The target was an archaeal NUDIX hydrolase: MDGKLVEVVDRTDRVVGTAPRSEVHEMGALHRAVHVWVFNREAKLFLQKRLPDKPLYPNLWESSVGKQVELNESYEEAALRGLKEELNLSFSAGLLPIKFGKTDFGDGRNRELITLFTVVHDGRIKIHTEKMAEGQFFGLYDVRELVKENKVTPSFRALFKWWGREKK

The starting design was a 65-residue minibinder: MSEEQKKINEKQLKLVERFKKYNQKRYNKVAESGGGEDEKKKKRKMKKLLEILEVLEFLYRHIKK

In silico complex, binder last:
Amino acid sequence: MDGKLVEVVDRTDRVVGTAPRSEVHEMGALHRAVHVWVFNREAKLFLQKRLPDKPLYPNLWESSVGKQVELNESYEEAALRGLKEELNLSFSAGLLPIKFGKTDFGDGRNRELITLFTVVHDGRIKIHTEKMAEGQFFGLYDVRELVKENKVTPSFRALFKWWGREKK
Amino acid sequence: MSEEQKKINEKQLKLVERFKKYNQKRYNKVAESGGGEDEKKKKRKMKKLLEILEVLEFLYRHIKK
């Protein structure tokens, strides 16, 4: 049994408690997460498609990487772990993803305080088919179409709108 | 910023610079392709390339902070 704990936080990112990962959604508890966006040479964004057997948002497209931050793990550590585990991208030569910003998200099923990182990568990404159904680079025009067609997770939709506002 | 983080940022900046040059060349080539009769397609292609350049410029400036 995976007794993993996550930290419960307030909107200012202060730890107010811990909860088992399995309970945090039922509690409606705000917890820490990272998303990483990987851009290629044409500024296309890599999206992963969730497996059909996921309990939340099966078959929807989401960020290149999405991870809950584990107890005693920094946002940066979670981003690097996610890049390695989900995309086989290692930045062990001291390369760190670049922090874009932090925002909160909630949709009644999931409440996350999200730190978004960006990274550029030149080349293909070899996915783990055990972890995601598909992986693909989308041009931002095509990402907007996915959003319009409701083919993305709610957290990605919120992040993409937020990013667009911050990018100006 | 630590020396290690500075080296990380520099590596990412160099890659973004290379991407900017690559796409600037593509933009210039489309802009100079005056032989085509379909100005609407040319404008759409240039608009997409401008967005690419804008995103790359934003990433560059953000990393450089």

The site combined the target's strand residues Phe39, Ala43, Ile98, Phe100, Thr118 and Val120 with loops at Arg41–Glu42 and Gly94–Pro97. Helices bearing Leu140, Arg144, Trp163 and Lys167 bordered it. The binder laid two helices across this surface, the first reaching the loops and Val120, the second running over the strands and the target's helices.

All structures and changes in binding described here were predicted by a computational model, not measured. Each trial was compared with the best design so far, called the reference, and mutations always refer to the binder.

The first trial was Phe19→Trp, in the first helix, where the phenyl ring lay against the target's Asn40, Arg41, Val120 and Asp122. It was predicted to be neutral and was not kept. Tryptophan preserved those contacts and reached His121, while packing shifted elsewhere. The site apparently had room for a larger aromatic ring without rewarding it.

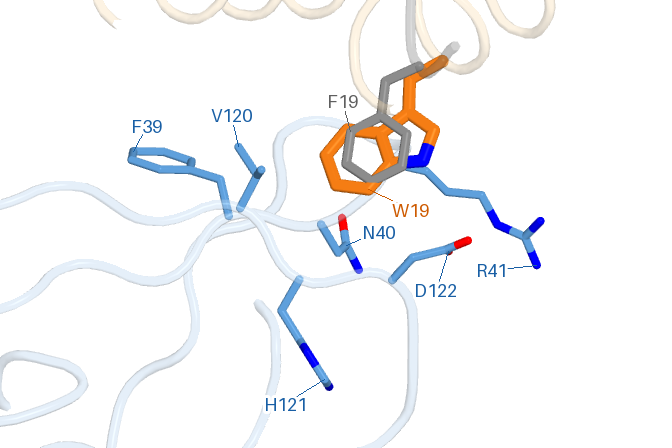
Phe19→Trp near the target's Asn40, Arg41, Val120 and His121, with the old side chain gray, the new one orange and target residues blue. Throughout, dashed lines are the polar contacts of just the one model drawn; only those that persist from model to model count as bonds in the text.

Lys41→Glu reversed the charge of a second-helix residue that had no steady contact with the target. The modelled interaction stayed about the same, as did the reference. Glutamate found no partner either, so the charge here probably mattered little.

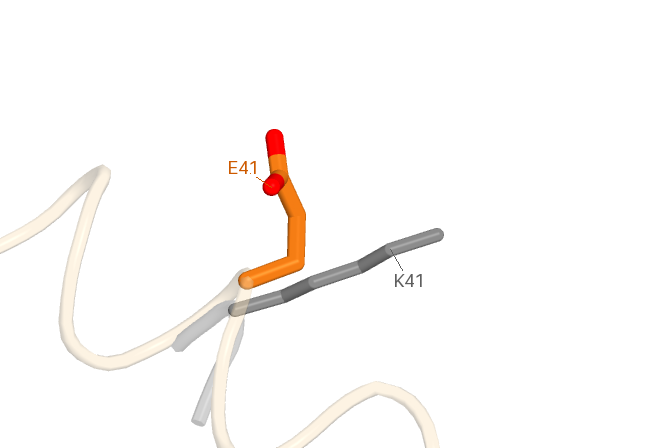
Lys41→Glu, with no target residue near enough to be drawn.

Glu4→Met changed a residue near the start of the first helix that made no lasting contact with the target. The mutation was predicted to be harmless, but was not adopted. Methionine also stayed free of the target, leaving its hydrophobic surface unused.

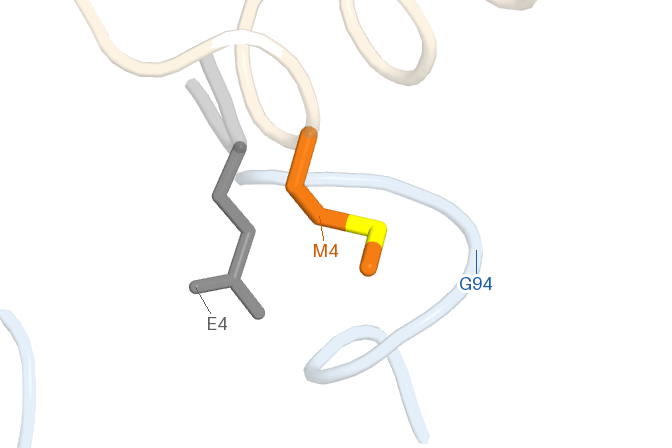
Glu4→Met beside the target's Gly94.

His62→Leu replaced a second-helix residue that hydrogen-bonded to the backbone of the target's Lys99 and rested on Lys99 and Phe100. The variant was far less likely to bind, by the model, and had no reliable placement. Leucine's side chain cannot hydrogen-bond, so it may have covered a polar backbone group without satisfying it.

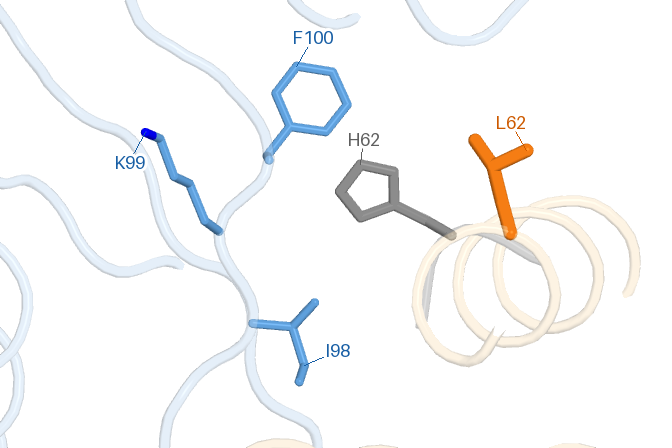
His62→Leu, overlaid on the reference pose, with the target's Ile98, Lys99 and Phe100.

Asn23→Asp + Arg26→Leu altered two first-helix residues. Asn23 had hydrogen-bonded to the backbone of the target's Arg41, and Arg26 had formed a salt bridge with Glu42. The pair was predicted to be strongly deleterious, and no dependable pose emerged. Aspartate lacks asparagine's hydrogen-bond donor and leucine cannot pair with an acid; either loss could have been responsible.

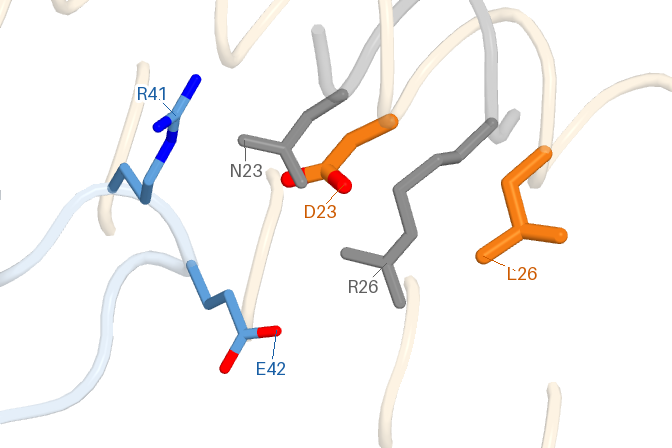
Asn23→Asp + Arg26→Leu by the target's Arg41 and Glu42.

Val16→Thr exchanged a methyl group for a hydroxyl in a first-helix residue lying against the target's Val120. The modelled interaction became much weaker, with the binder's position uncertain. Since the two side chains are nearly the same shape, the likely cost was a polar group in nonpolar surroundings.

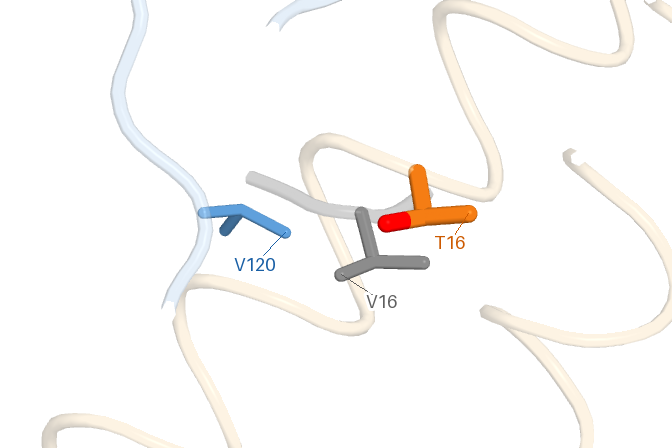
Val16→Thr, overlaid on the reference pose, next to the target's Val120.

Asn9→Ile changed a first-helix residue that only grazed the target's Ile98. It was predicted to be very harmful, and the model could not place the variant with confidence. So faint an original contact did not explain so large a loss.

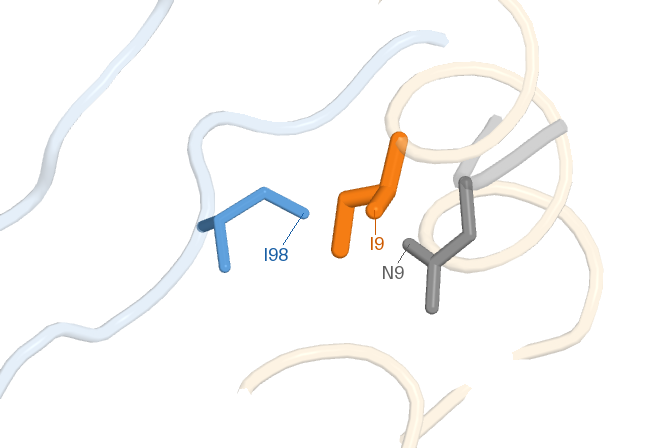
Asn9→Ile, overlaid on the reference pose, with the target's Ile98.

Leu56→Arg put a long, charged side chain where the second helix rested on the target's Ala43. By the model, binding became much less likely, and no convincing complex formed. Alanine offers nothing to compensate a charge, and the target's nearby Arg41 may have added repulsion.

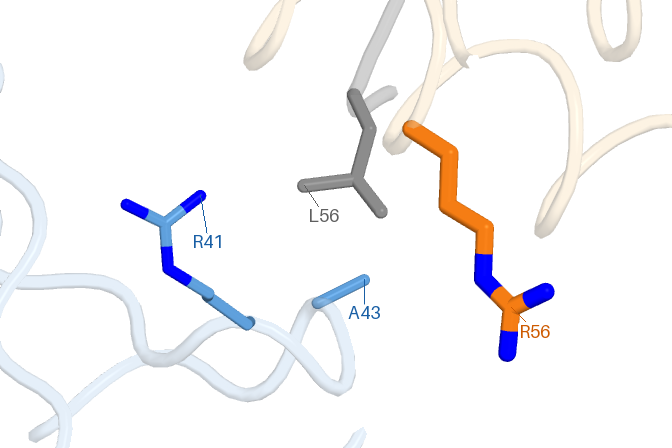
Leu56→Arg near the target's Arg41 and Ala43.

Lys48→Arg + Val55→Thr both lay in the second helix. Lys48 had no regular partner, whereas Val55 touched the target's Ala43, Trp163 and Lys167. Together they were predicted to be beneficial, and the variant became the reference. Arg48 settled against Tyr141, while Thr55 kept Ala43 and Trp163, reached Leu140 and hydrogen-bonded to Lys167. The binder's Phe58 also gained contact with Trp163 and Glu166. Unlike at position 16, the hydroxyl here had an evident partner, although the gain could not be assigned to either mutation alone.

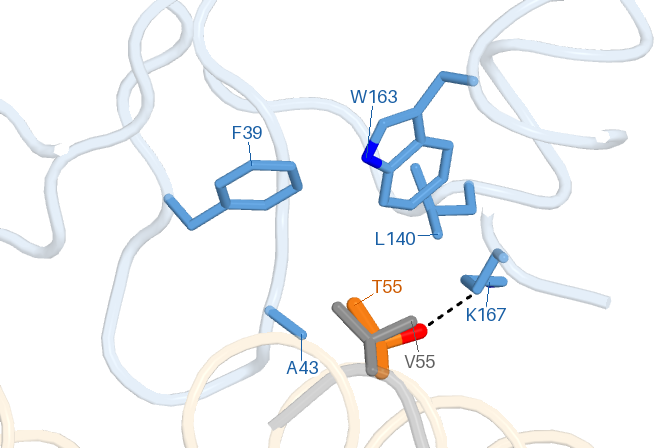
Val55→Thr among the target's Ala43, Leu140, Trp163 and Lys167.

Leu15→Ile + Phe19→Thr changed two first-helix residues that shared the target's Val120, with Phe19 also covering Asn40, Arg41 and Asp122. The modelled interaction weakened sharply. Ile15 still met Val120, but Thr19 retained only Arg41. Loss of the ring's broad surface was a plausible cause, though two new β-branched residues might also have destabilized the helix.

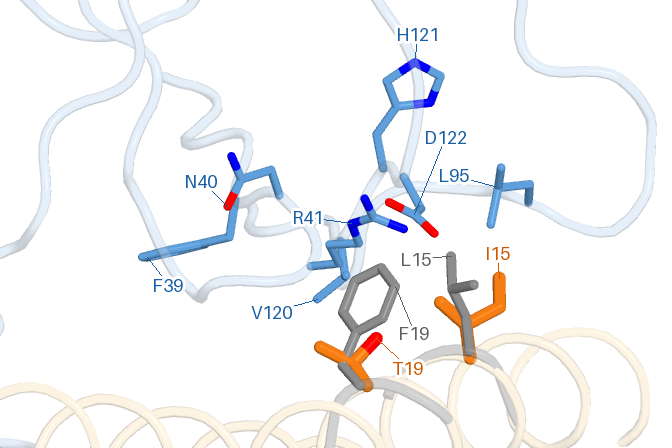
Leu15→Ile + Phe19→Thr with the target's Asn40, Arg41, Val120 and Asp122.

Leu59→Glu introduced an acid where the second helix sat on the target's Phe39 and Thr118. This was predicted to be severely deleterious, leaving no trustworthy pose. A carboxylate on this largely nonpolar patch would probably have given up its water for little in return.

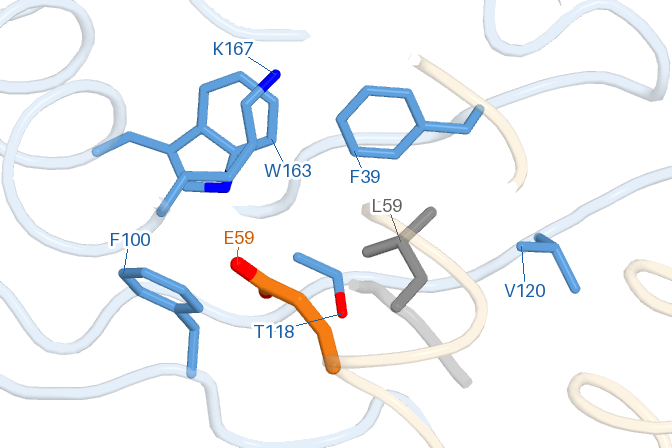
Leu59→Glu, overlaid on the reference pose, near the target's Phe39, Phe100 and Thr118.

Phe19→Arg replaced the ring that spanned the target's Asn40, Arg41, Val120 and Asp122. The result was far less likely to bind, by the model, and lacked a well-defined placement. Although Asp122 offered an opposite charge, the like charge of Arg41 was also close. Taken with the tolerance of tryptophan, this suggested a need for a broad, uncharged ring.

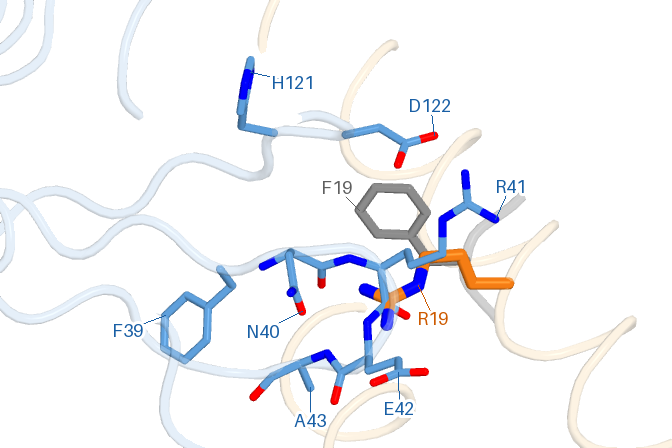
Phe19→Arg, overlaid on the reference pose, among the target's Asn40, Arg41 and Asp122.

Leu56→Met placed an unbranched hydrophobic residue at the contact with the target's Ala43. The modelled interaction got weaker. Methionine kept Ala43 and extended to Arg41, so lost contacts were not the explanation. Its more flexible chain may have fitted less snugly than leucine's.

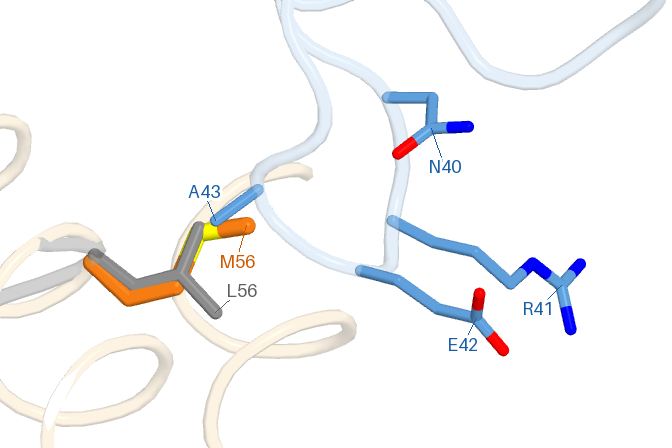
Leu56→Met beside the target's Arg41 and Ala43.

Ile8→Leu + Leu15→Tyr altered the first helix, where Ile8 lay along the target's Gly94, Leu95 and Leu96, and Leu15 touched Val120. The combination was predicted to be harmful. Leu8 held on to Leu96 alone, while Tyr15 found nothing beyond Val120. Poorer coverage of the loop or the extra bulk of tyrosine could have accounted for the decline.

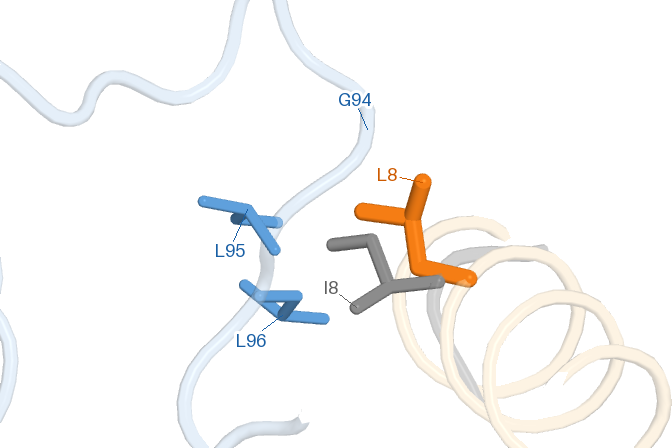
Ile8→Leu by the target's Gly94, Leu95 and Leu96.

Leu56→Gln set a neutral polar side chain in place of the leucine on the target's Ala43. It was predicted to be highly deleterious. Glutamine hydrogen-bonded to the backbone of Arg41 but gave up Ala43, and the binder's Arg26 lost its packing against Glu42. With arginine and methionine also disfavored, compact nonpolar packing seemed worth more here than a new hydrogen bond.

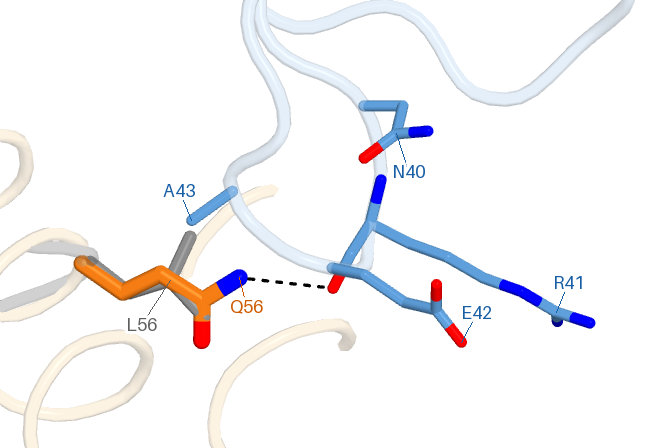
Leu56→Gln with the target's Arg41, Glu42 and Ala43.

Thr55→Ala shortened the residue that touched the target's Ala43, Leu140 and Trp163 and hydrogen-bonded to Lys167. The modelled interaction grew far weaker. Alanine merely brushed Ala43 and Leu140, and the binder's Arg26, Ile52 and Phe58 each lost some packing. Because valine had served without a hydroxyl, the missing bulk probably mattered as well as the missing bond.

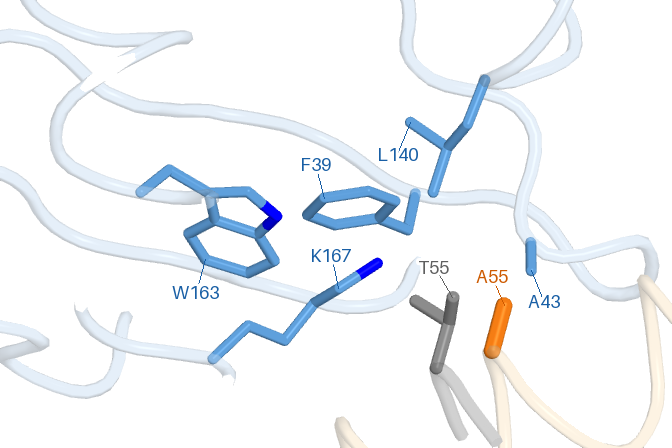
Thr55→Ala amid the target's Ala43, Leu140, Trp163 and Lys167.

Ile8→Ser put a small polar residue where isoleucine had covered the target's Gly94, Leu95 and Leu96. The variant was more likely to bind, by the model, and became the reference. Serine hydrogen-bonded to the backbone of Gly94 and Leu96 while still touching both leucines. The binder's Gln5 and Gln12 gained backbone hydrogen bonds to Pro97 and Leu96, respectively, and Asn9 came to rest on Ile98. The smaller side chain probably let the helix approach the loop's exposed backbone, outweighing the loss of Arg26's packing on Glu42 and of His62's bond to Phe100.

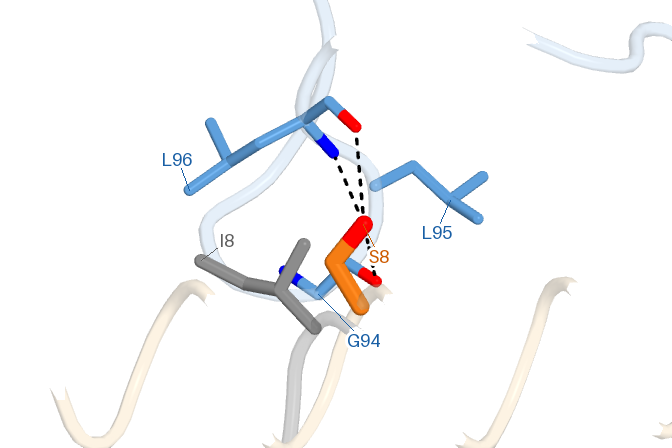
Ile8→Ser alongside the target's Gly94, Leu95 and Leu96.

Phe58→Ser + His62→Asn changed the end of the second helix. Phe58 lay against the target's Phe100, Trp163, Glu166 and Lys167, while His62 touched Ile98 and Phe100 and hydrogen-bonded to Thr118. The pair was predicted to be neutral and was not carried forward. Ser58 bonded to the backbone of Lys167, and Asn62 to that of Lys99 while still touching Phe100. These bonds may have offset the lost aromatic packing and the loss of Thr55's hydrogen bond. Asparagine, unlike leucine, preserved hydrogen bonding at position 62.

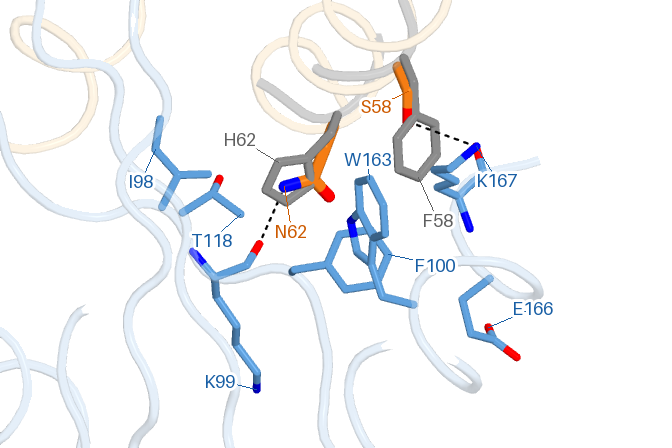
Phe58→Ser + His62→Asn with the target's Lys99, Phe100, Thr118 and Lys167.

Gln5→Tyr + Arg48→Phe introduced an aromatic residue into each helix. Gln5 had touched the target's Leu96 and hydrogen-bonded to the backbone of Pro97, and Arg48 had leaned on Tyr141. By the model, the variant was less likely to bind. Tyr5 kept Leu96 but not the hydrogen bond, Phe48 had no stable contact, and the binder's Ser8 lost its bond to Gly94. Disruption at either site could have been the cause.

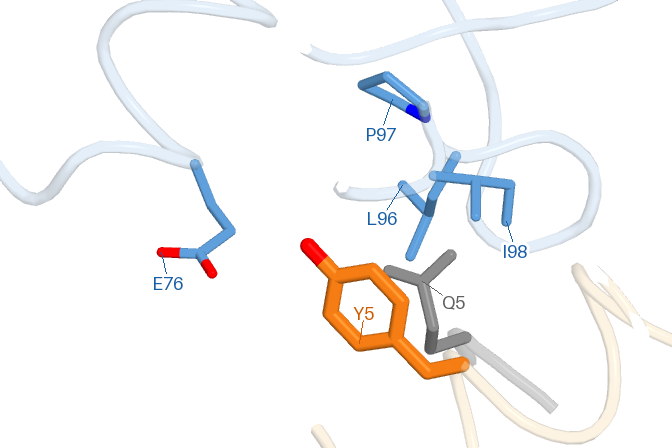
Gln5→Tyr near the target's Leu96, Pro97 and Ile98.

The best design overall carried Ile8→Ser + Lys48→Arg + Val55→Thr. It was predicted to bind far better than the start, with a confidently modelled interface, and its sequence was: MSEEQKKSNEKQLKLVERFKKYNQKRYNKVAESGGGEDEKKKKRKMKRLLEILETLEFLYRHIKK

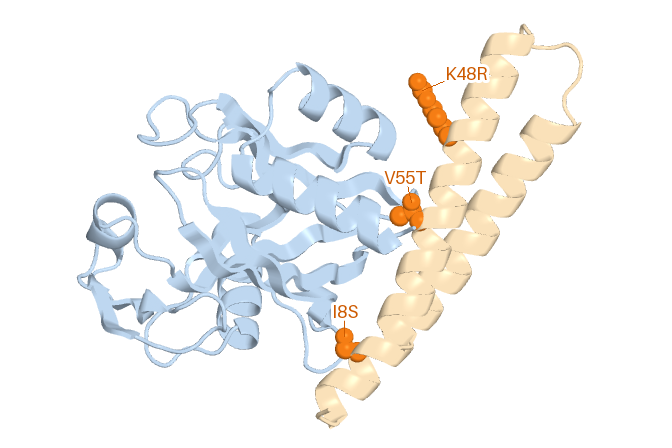
The final complex, with the target pale blue, the binder pale orange and the side chains that differ from the start as orange spheres.

Against this target, the predictions favored a nonpolar center. That meant an aromatic ring at binder position 19 between the target's Arg41 and Val120, leucine at 56 on Ala43, and leucine at 59 on Phe39 and Thr118. Valine was preferred to threonine at 16, and position 55 suited a side chain of that size, with threonine able to bond to Lys167.

Around this center, the predictions favored polar groups with definite partners. A small serine at 8, flanked by Gln5 and Gln12, engaged the backbone of the target's Gly94–Pro97 loop, and position 62 called for a hydrogen-bonding side chain. Asn23 and Arg26 held the target's Arg41 and Glu42, and Arg48 met Tyr141, though none of these was tested alone. Binder positions 4 and 41 tolerated the changes tried, as did 58 when changed along with 62. The changes to avoid, by the model, were charge at 19, 56 or 59, polar groups at 16 or 56, shrinking 55 to alanine, and hydrophobic replacements for Asn9 or His62.